The starting design was a 69-residue helical minibinder against a formylglycine-generating sulfatase enzyme domain protein from Leptospira kirschneri, possibly a single domain of it. All structures and effects described here were computed from models of the interface, not measured.

Target: MSSIPINAVKFISFLFLAGLFNFYNLSAKDTTITFDDQQSILNWFDAEAFCRNQGKRLPEYKEMESAKKSGITSQWKEKNDKDSIARPEYWVSNDVVKEASFFPIYFEYTDLQMMADKKSKKLVRCVKDSAMERRIASSKSIESWSSYL

Starting design: MATADELYERLRAALEAGDLEEARRIMQEIKDQGAVLSKDQLYHLVNNFADSKEAQELLNELYKIQKAQ

Computed backbone of the complex, before any changes:
């Protein structure tokens, strides 16, 4: 005689805890990113390699969306105007075969994801995030430990 | 009454010719008729005709109209 199975209660409790855990992880361990102050004009292949060779990466499309909403890209617009860059379009990491996404900072709406041939030249600002810095720090810590063992 | 595809083609031609005054008239027609351009049509306009600040401002306004409809 059981009207409610024990497994159903445990399942509901688990989903609730998993939800709280995800919320705490987001709040306590949000990744922050830092954009390069300087920018280059490169095709996508060279842009990806340029960032990687510095221990950095191209920003993701969503990271550019967040940068726009927070106002970070406003200073880029001012610089691009001074440099007479008519179509300030930035490479992002999201790609499909021969094309990659780019972020047109002159366009107010971000739900229209634009793509271009990877051989096209566009603006590049690399990013470094706190997760990349933590992974590097952890690797150095292990290396130091190994020398004692 | 023009179709959405007809309005798109007229808008594309005006933008290609750099006739921003005509493009604004067509954009007003699109708004007045409640015409809905496809995402592919909007994609093409933004990707091909955002060559000046004036064109960029027009394309931003067009997309705003489309989202409101």
């Amino acid at each position: 005689m059981s009207s409610i199975p024990i497994n159903a209660v445990k399942f509901i409790s688990f989903l609730f805890l998993a939800g709280l855990f995800n919320f705490y992880n987001l709040s306590a361990k949000d990744t922050t990113i830092t954009f390069d102050d300087q920018q280059s004009i490169l095709n996508w292949f060279d842009a990806e390699a340029f960032c990687r060779n510095q221990g950095k990466r191209l920003p993701e499309y969503k990271e550019m969306e967040s940068a726009k909403k927070s106002g970070i890209t406003s200073q880029w617009k001012e610089k691009n105007d001074k440099d007479s860059i008519a179509r300030p379009e930035y490479w992002v990491s999201n790609d499909v075969v021969k094309e990659a996404s780019f972020f047109p900072i002159y366009f107010e709406y971000t739900d229209l994801q634009m793509m271009a041939d990877k051989k096209s030249k566009k603006l590049v600002r690399c990013v470094k995030d706190s997760a990349m810095e933590r992974r590097i720090a952890s690797s150095k810590s292990i290396e130091s430990w190994s020398s004692y063992l | 009454m023009a179709t959405a595809d007809e309005l798109y083609e007229r808008l594309r031609a005006a933008l290609e010719a750099g006739d921003l005054e005509e493009a604004r008239r067509i954009m007003q027609e699109i708004k007045d008729q409640g015409a809905v351009l496809s995402k592919d049509q909007l994609y093409h306009l933004v990707n091909n005709f955002a060559d000046s600040k004036e064109a960029q401002e027009l394309l931003n306004e067009l997309y705003k109209i489309q989202k409101a409809q």

The binder met the target with helices 3 and 4 and the loop between them. On helix 3, Y43, V46 and N47 lay against the target's M114, and the loop's D51 paired with target R87. Helix 4 ran along the target loop from Y106 to L112, presenting Q56, N60, Y63, K64 and K67, while its K53 paired with target D81. Below, mutated positions always belong to the binder, and each mutant was made from and compared with the best design so far.

## Mutant K39E, N48F, Q56M, L59I

Q56 hydrogen-bonded to the backbone of target A86 and lay against Y106. K39 only grazed target D111 and L112, as N48 did R87 and L59 did F107. Predicted binding was greatly diminished, and the mutant could not be placed reliably. Methionine cannot replace the amide's hydrogen bond, which may have contributed.

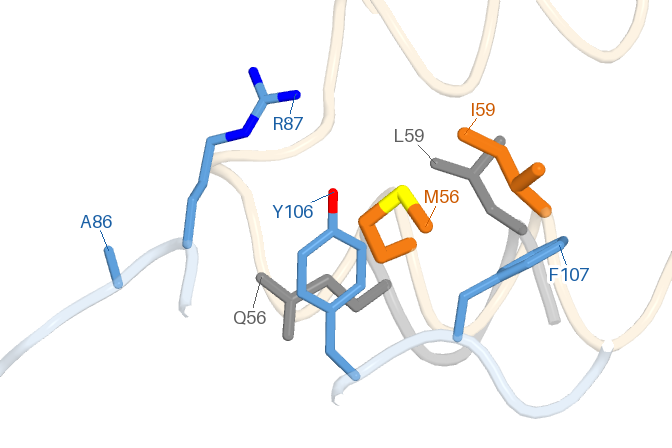
Q56M and L59I laid onto the earlier pose near target A86, R87, Y106 and F107, with old side chains gray, new ones orange and target residues blue. Each close-up shows one of several predicted models, with close polar atoms joined by dashes; some don't hold up in repeat predictions, and the text doesn't count them.

## Mutant Y8F, Y43S

Y8, on helix 1, had no steady target contact. Y43 lay against target M114 and hydrogen-bonded to the M115 backbone. Incorporating both was predicted to boost affinity, making this the best design so far. S43 kept only the M114 contact, but K39 gained contacts with target D111 and L112, and the V46 backbone bonded to R87. A smaller residue may have let helix 3 settle closer, though Y8F was not tested separately.

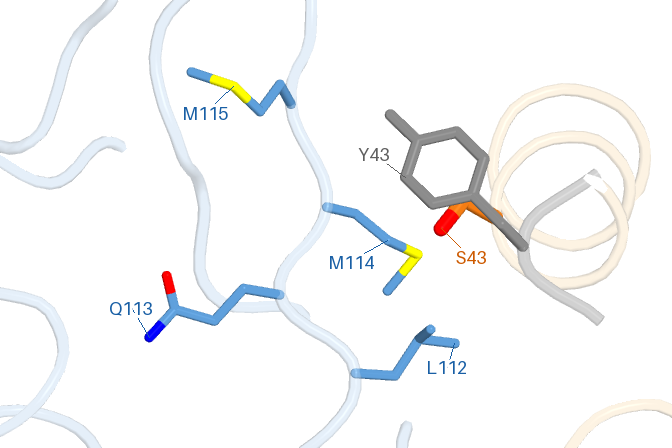
Y43S beside target L112, Q113, M114 and M115.

## Mutant S43Y, Q56W

S43 touched target M114, and Q56 held the A86 backbone and Y106. The prediction flagged a large affinity loss, with no dependable binding mode. Tyrosine 43 had been compatible with binding in the starting model, so suspicion fell mainly on tryptophan, a bulky substitute for a slim amide.

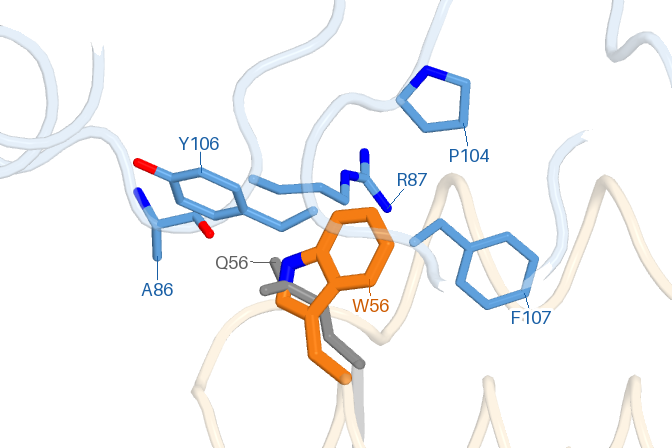
Q56W among target A86, R87, P104, Y106 and F107.

## Mutant K39Y, Q56I

K39 now formed a salt bridge with target D111, bonded to its backbone and touched L112. Q56 still met target A86 and Y106. Modelled binding fell sharply, and the placement became uncertain. Losing both the charge and the amide probably weakened the hold of both helices.

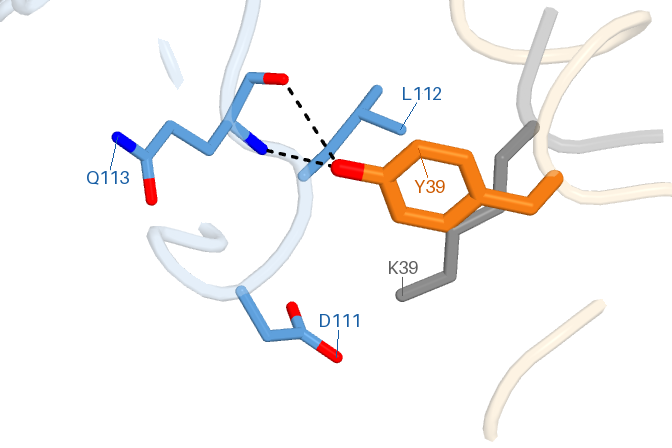
K39Y near target D111, L112 and Q113.

## Mutant I30M, K64R

I30, on helix 2, made no lasting target contact, and K64 rested on target Y109. Incorporating these was expected to leave affinity about the same, and they were not kept. R64 retained Y109 and added a salt bridge to E108, perhaps worth little because exposed ion pairs compete with water.

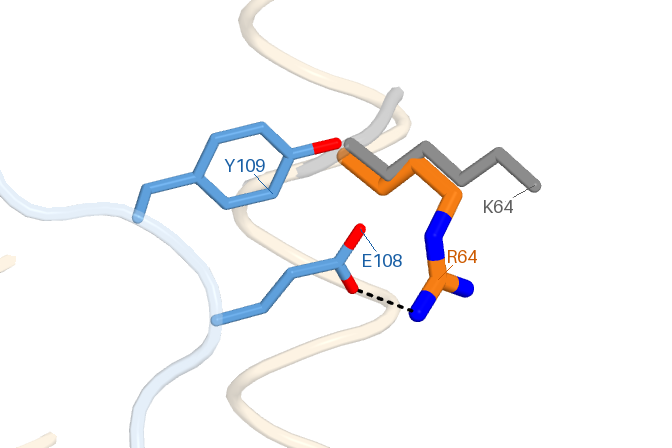
K64R with target E108 and Y109.

## Mutant K39Q, K64P

K39 engaged target D111 and L112, and K64 touched Y109. The model signalled a large loss of affinity and gave no trustworthy complex. Glutamine cannot form a salt bridge, and proline probably disrupted helix 4 near its target contacts.

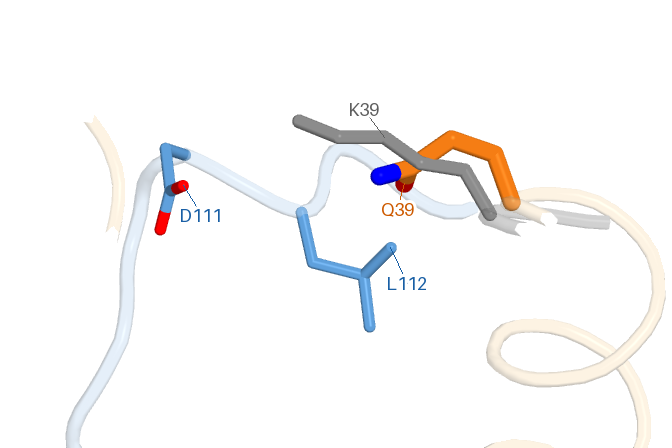
K39Q laid onto the earlier pose, near target D111 and L112.

## Mutant N48T, L59F

N48 brushed target R87, and L59 brushed F107. Predicted binding was much weaker, with no settled position on the target. Such light contacts do not explain the loss; these residues may instead support the binder's own shape.

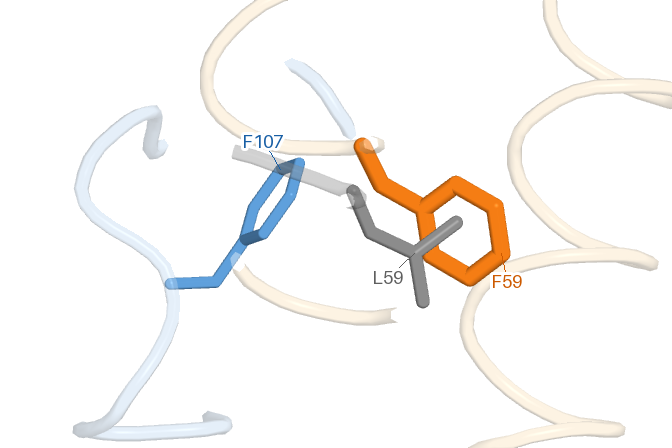
L59F laid onto the earlier pose, beside target F107.

## Mutant N47M, N60K

N47 bonded through its backbone to target R87 and touched F102. N60 hydrogen-bonded to the backbone of target Y106 and E108 and lay against F107 and E108. Incorporating the pair was predicted to reduce affinity greatly, leaving the docking unresolved. An asparagine amide can both donate and accept hydrogen bonds at short reach, which lysine probably could not imitate.

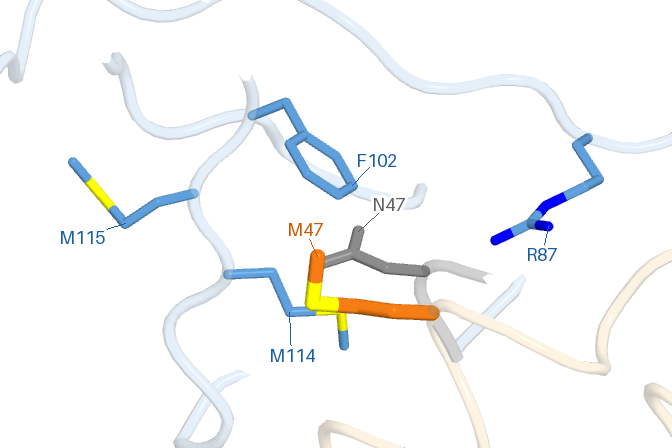
N47M among target R87, F102, M114 and M115.

## Mutant L59N, N60G

L59 lay at the edge of target F107, while N60 gripped the backbone on either side of it. The computation pointed to a severe affinity loss and found no reliable fit. Glycine removed the bonding side chain, and both replacements tend to loosen a helix.

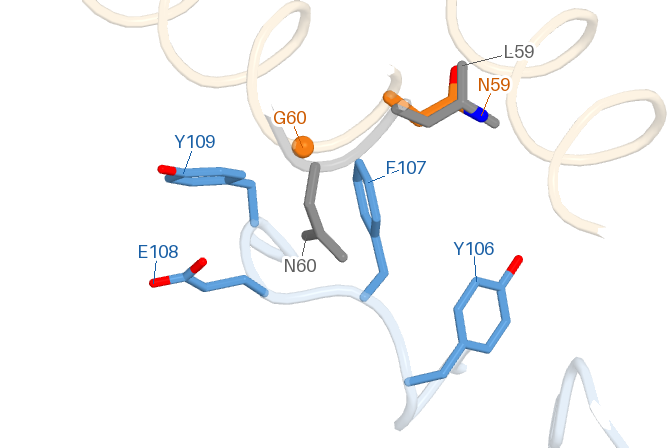
N60G and L59N along target Y106, F107, E108 and Y109.

## Mutant A50K, N60T

A50, in the loop, sat against target Y106, and N60 bonded to the Y106 and E108 backbone. Modelled binding was strongly diminished, with no convincing placement. Lysine may have crowded the tyrosine, and threonine was probably too short to span both backbone sites.

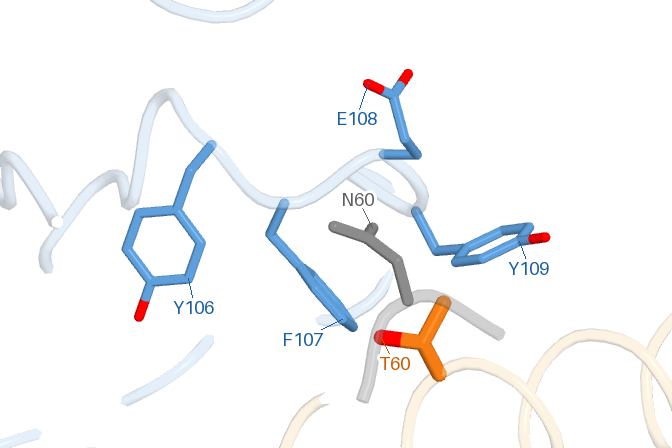
N60T along target Y106, F107, E108 and Y109.

## Mutant L42I, K53E

L42 touched target L112. K53, in this design's model, sat close to the like-charged target K77. Incorporating both was expected to raise affinity, and this became the best design so far. I42 kept L112, while E53 traded the repulsion from K77 for proximity to acidic D81. K39 lost its bond to the D111 backbone and V46 its F107 contact, so the contacts did not clearly explain the gain.

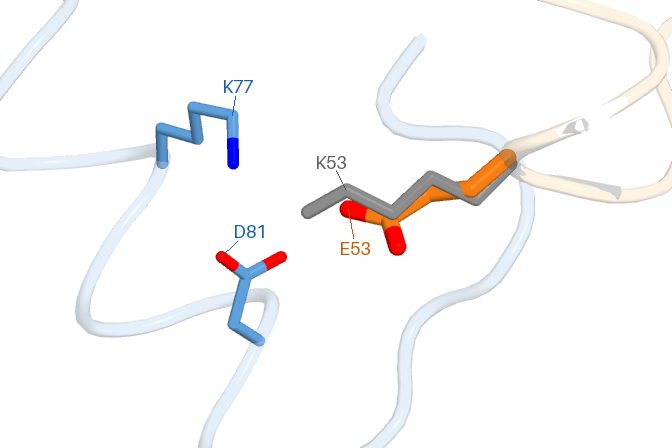
K53E near target K77 and D81.

## Mutant M27Q, K64R

M27, on helix 2, had no regular target contact, and K64 lay on target Y109. The prediction suggested essentially unchanged affinity, so neither was carried forward. R64 again paired with E108 while keeping Y109, and E53 formed a salt bridge with target K77. Added ion pairs apparently did not guarantee a gain.

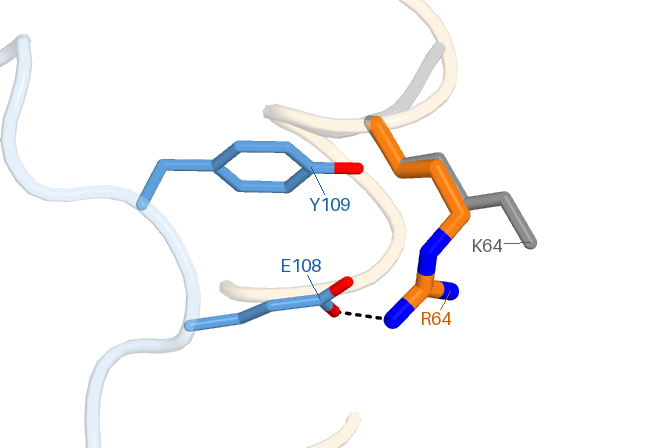
K64R beside target E108 and Y109.

## Mutant K39W, D51W

K39 touched target L112, and D51 formed a salt bridge with R87. Computed binding dropped steeply. W39 still met L112, but W51 only skimmed A86 and R87. Helix 3 lost contacts with target M114, Y106 and F102, although V46 regained F107 and E53 paired with K77. The missing salt bridge and added bulk probably unsettled that helix.

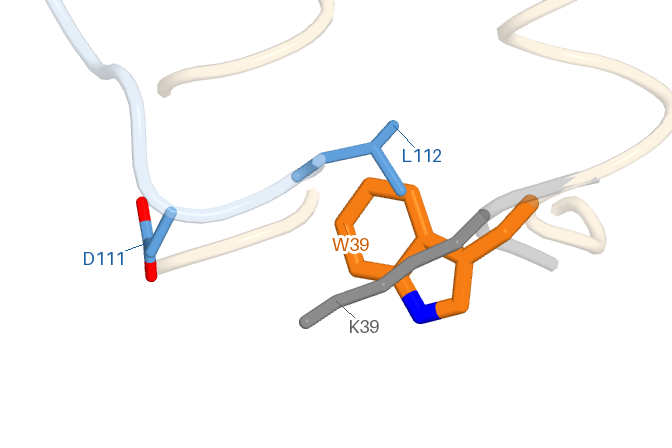
K39W near target D111 and L112.

## Mutant R12K, L20E, L58F, K64R

R12, L20 and L58 made no steady contact with the target, and K64 touched its Y109. Incorporating all four was predicted to improve affinity, giving a new best design so far. R64 bridged to E108 and kept Y109, and V46 regained F107. Since K64R had twice been in neutral mutants, the other three, still without target contacts, may have helped through the binder's fold.

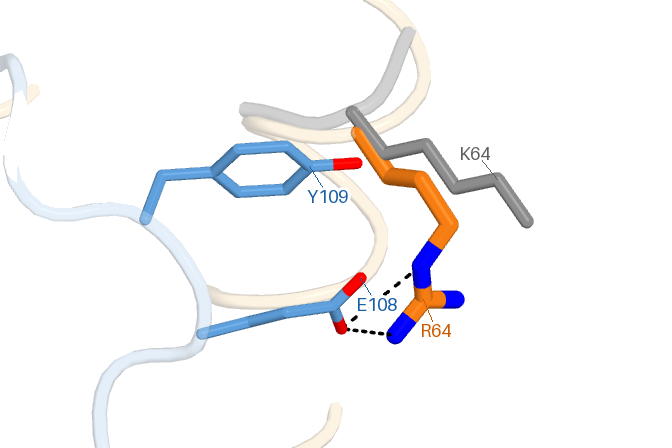
K64R against target E108 and Y109.

## Mutant Q56E, L59V, Y63L, R64M

Q56 held target A86 and Y106, L59 skimmed F107, and R64 met E108 and Y109. Y63 nestled among target F107, Y109, D111 and L112, hydrogen-bonding to D111. The model warned of a major affinity loss and could not position the binder with confidence. Stripping helix 4 of an amide donor, an aromatic ring and a positive charge was probably too much.

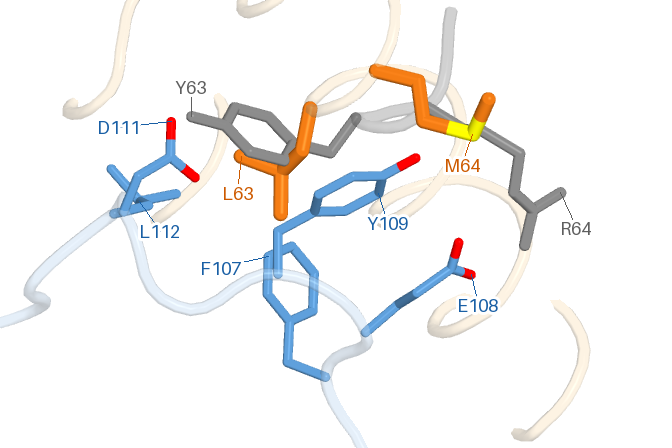
Y63L and R64M laid onto the earlier pose, near target F107, E108, Y109, D111 and L112.

## Mutant K39Y, R64K

K39 touched target L112, while R64 paired with E108 and lay on Y109. Predicted binding was far weaker. Y39 kept L112 and added contact and a backbone hydrogen bond with Q113, but K64 lost E108 and V46 lost F107. Lysine 64 had served in earlier designs, so the tyrosine may have shifted helix 3 unfavorably despite its new contacts.

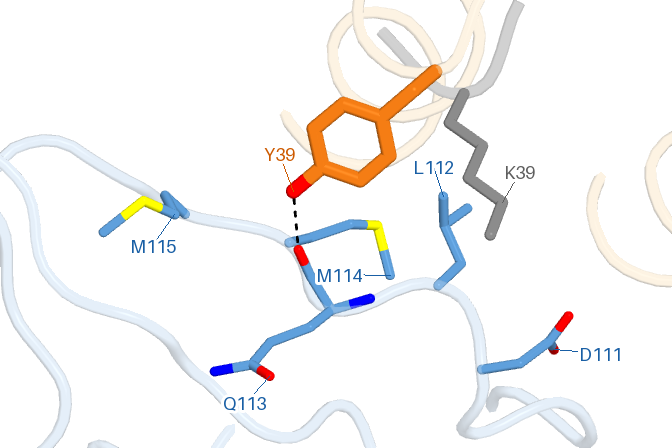
K39Y beside target D111, L112, Q113, M114 and M115.

## Mutant Y63F, K67Q

Y63 hydrogen-bonded to target D111 and touched F107, Y109 and L112. K67 formed a salt bridge with D111 and rested on Y109. Incorporating these was expected to cut affinity heavily. F63 kept only F107 and Y109, Q67 kept only Y109, and N47 lost its hold on target F102 and the M115 backbone. Removing the hydroxyl and the charge left D111 without either partner, the likeliest cause.

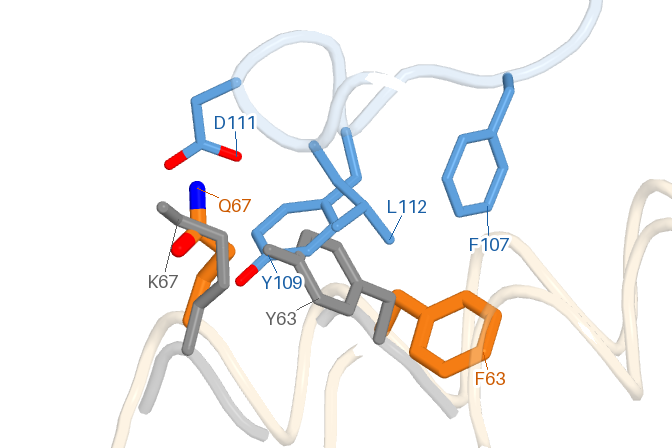
Y63F and K67Q with target F107, Y109, D111 and L112.

## Mutant K39R, A50V, Y63F, R64F

K39 touched target L112 and A50 touched Y106. Y63 bonded to target D111 amid F107, Y109 and L112, and R64 met E108 and Y109. The prediction indicated a large affinity loss, with no credible bound arrangement. The phenylalanines removed polar partners for D111 and E108, and valine may have crowded Y106.

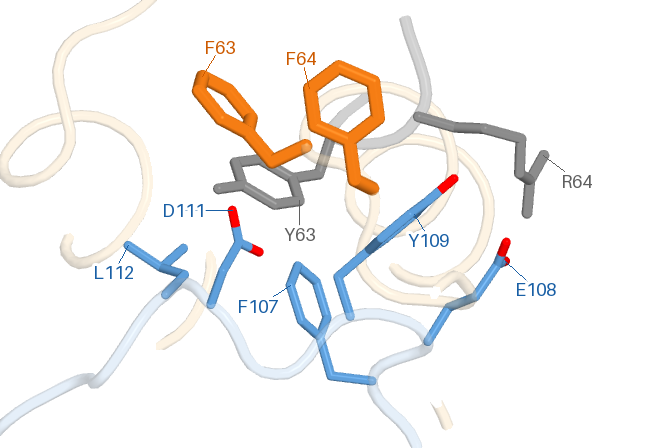
Y63F and R64F laid onto the earlier pose, near target F107, E108, Y109, D111 and L112.

## Mutant K39L, E53D

K39 lay against target L112, and E53 paired with K77 while sitting near D81. Modelled binding was greatly reduced, and the binder's position was uncertain. Aspartate may have been too short for K77, and leucine removed a positive charge near D111, but neither effect was isolated.

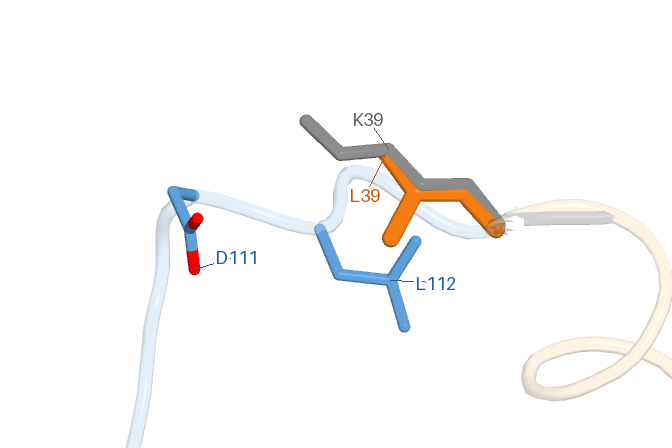
K39L laid onto the earlier pose, near target D111 and L112.

## The final design

The best design overall was the R12K, L20E, L58F, K64R mutant, which also carried Y8F, Y43S, L42I and K53E. It was predicted to bind far better than the start, with a confidently modelled interface.

Final design: MATADELFERLKAALEAGDEEEARRIMQEIKDQGAVLSKDQISHLVNNFADSEEAQEFLNELYRIQKAQ

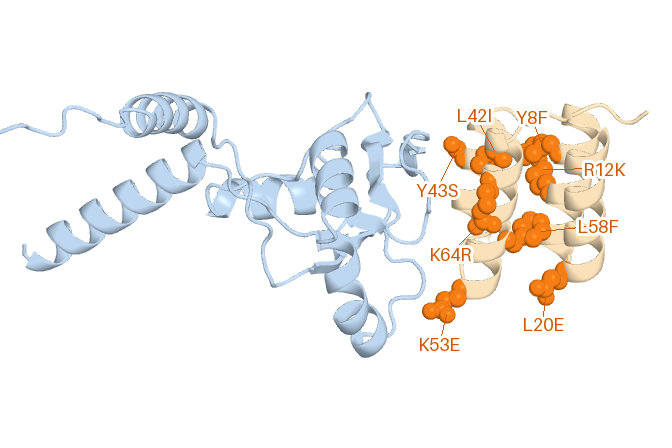
The whole final complex, with the target pale blue, the binder pale orange and side chains that differ from the start as orange spheres.

## What the predictions favored

Every mutant combined several mutations, so these preferences are inferences. On helix 4, the predictions favored the amides Q56 and N60, which bonded to the target's backbone at A86, Y106 and E108. They also favored Y63, with its ring among target F107, Y109 and L112 and its hydroxyl sharing D111 with K67. Position 64 suited a long positive side chain over target Y109, with arginine also reaching E108. Glutamate was acceptable at 53, between target K77 and D81.

On helix 3, the favored set was K39 and an aliphatic residue at 42 against target L112, a small S43 against M114, V46 against Y106, F107 and M114, and N47 by R87, F102 and M115. In the loop, it was a small A50 beside target Y106 and an acidic D51 for R87.

The predictions argued against trading these polar groups for hydrophobic bulk, or putting proline or glycine into helix 4. Every mutant that replaced K39, Q56, L59, N60 or Y63 fared far worse, even though L59 hardly met the target.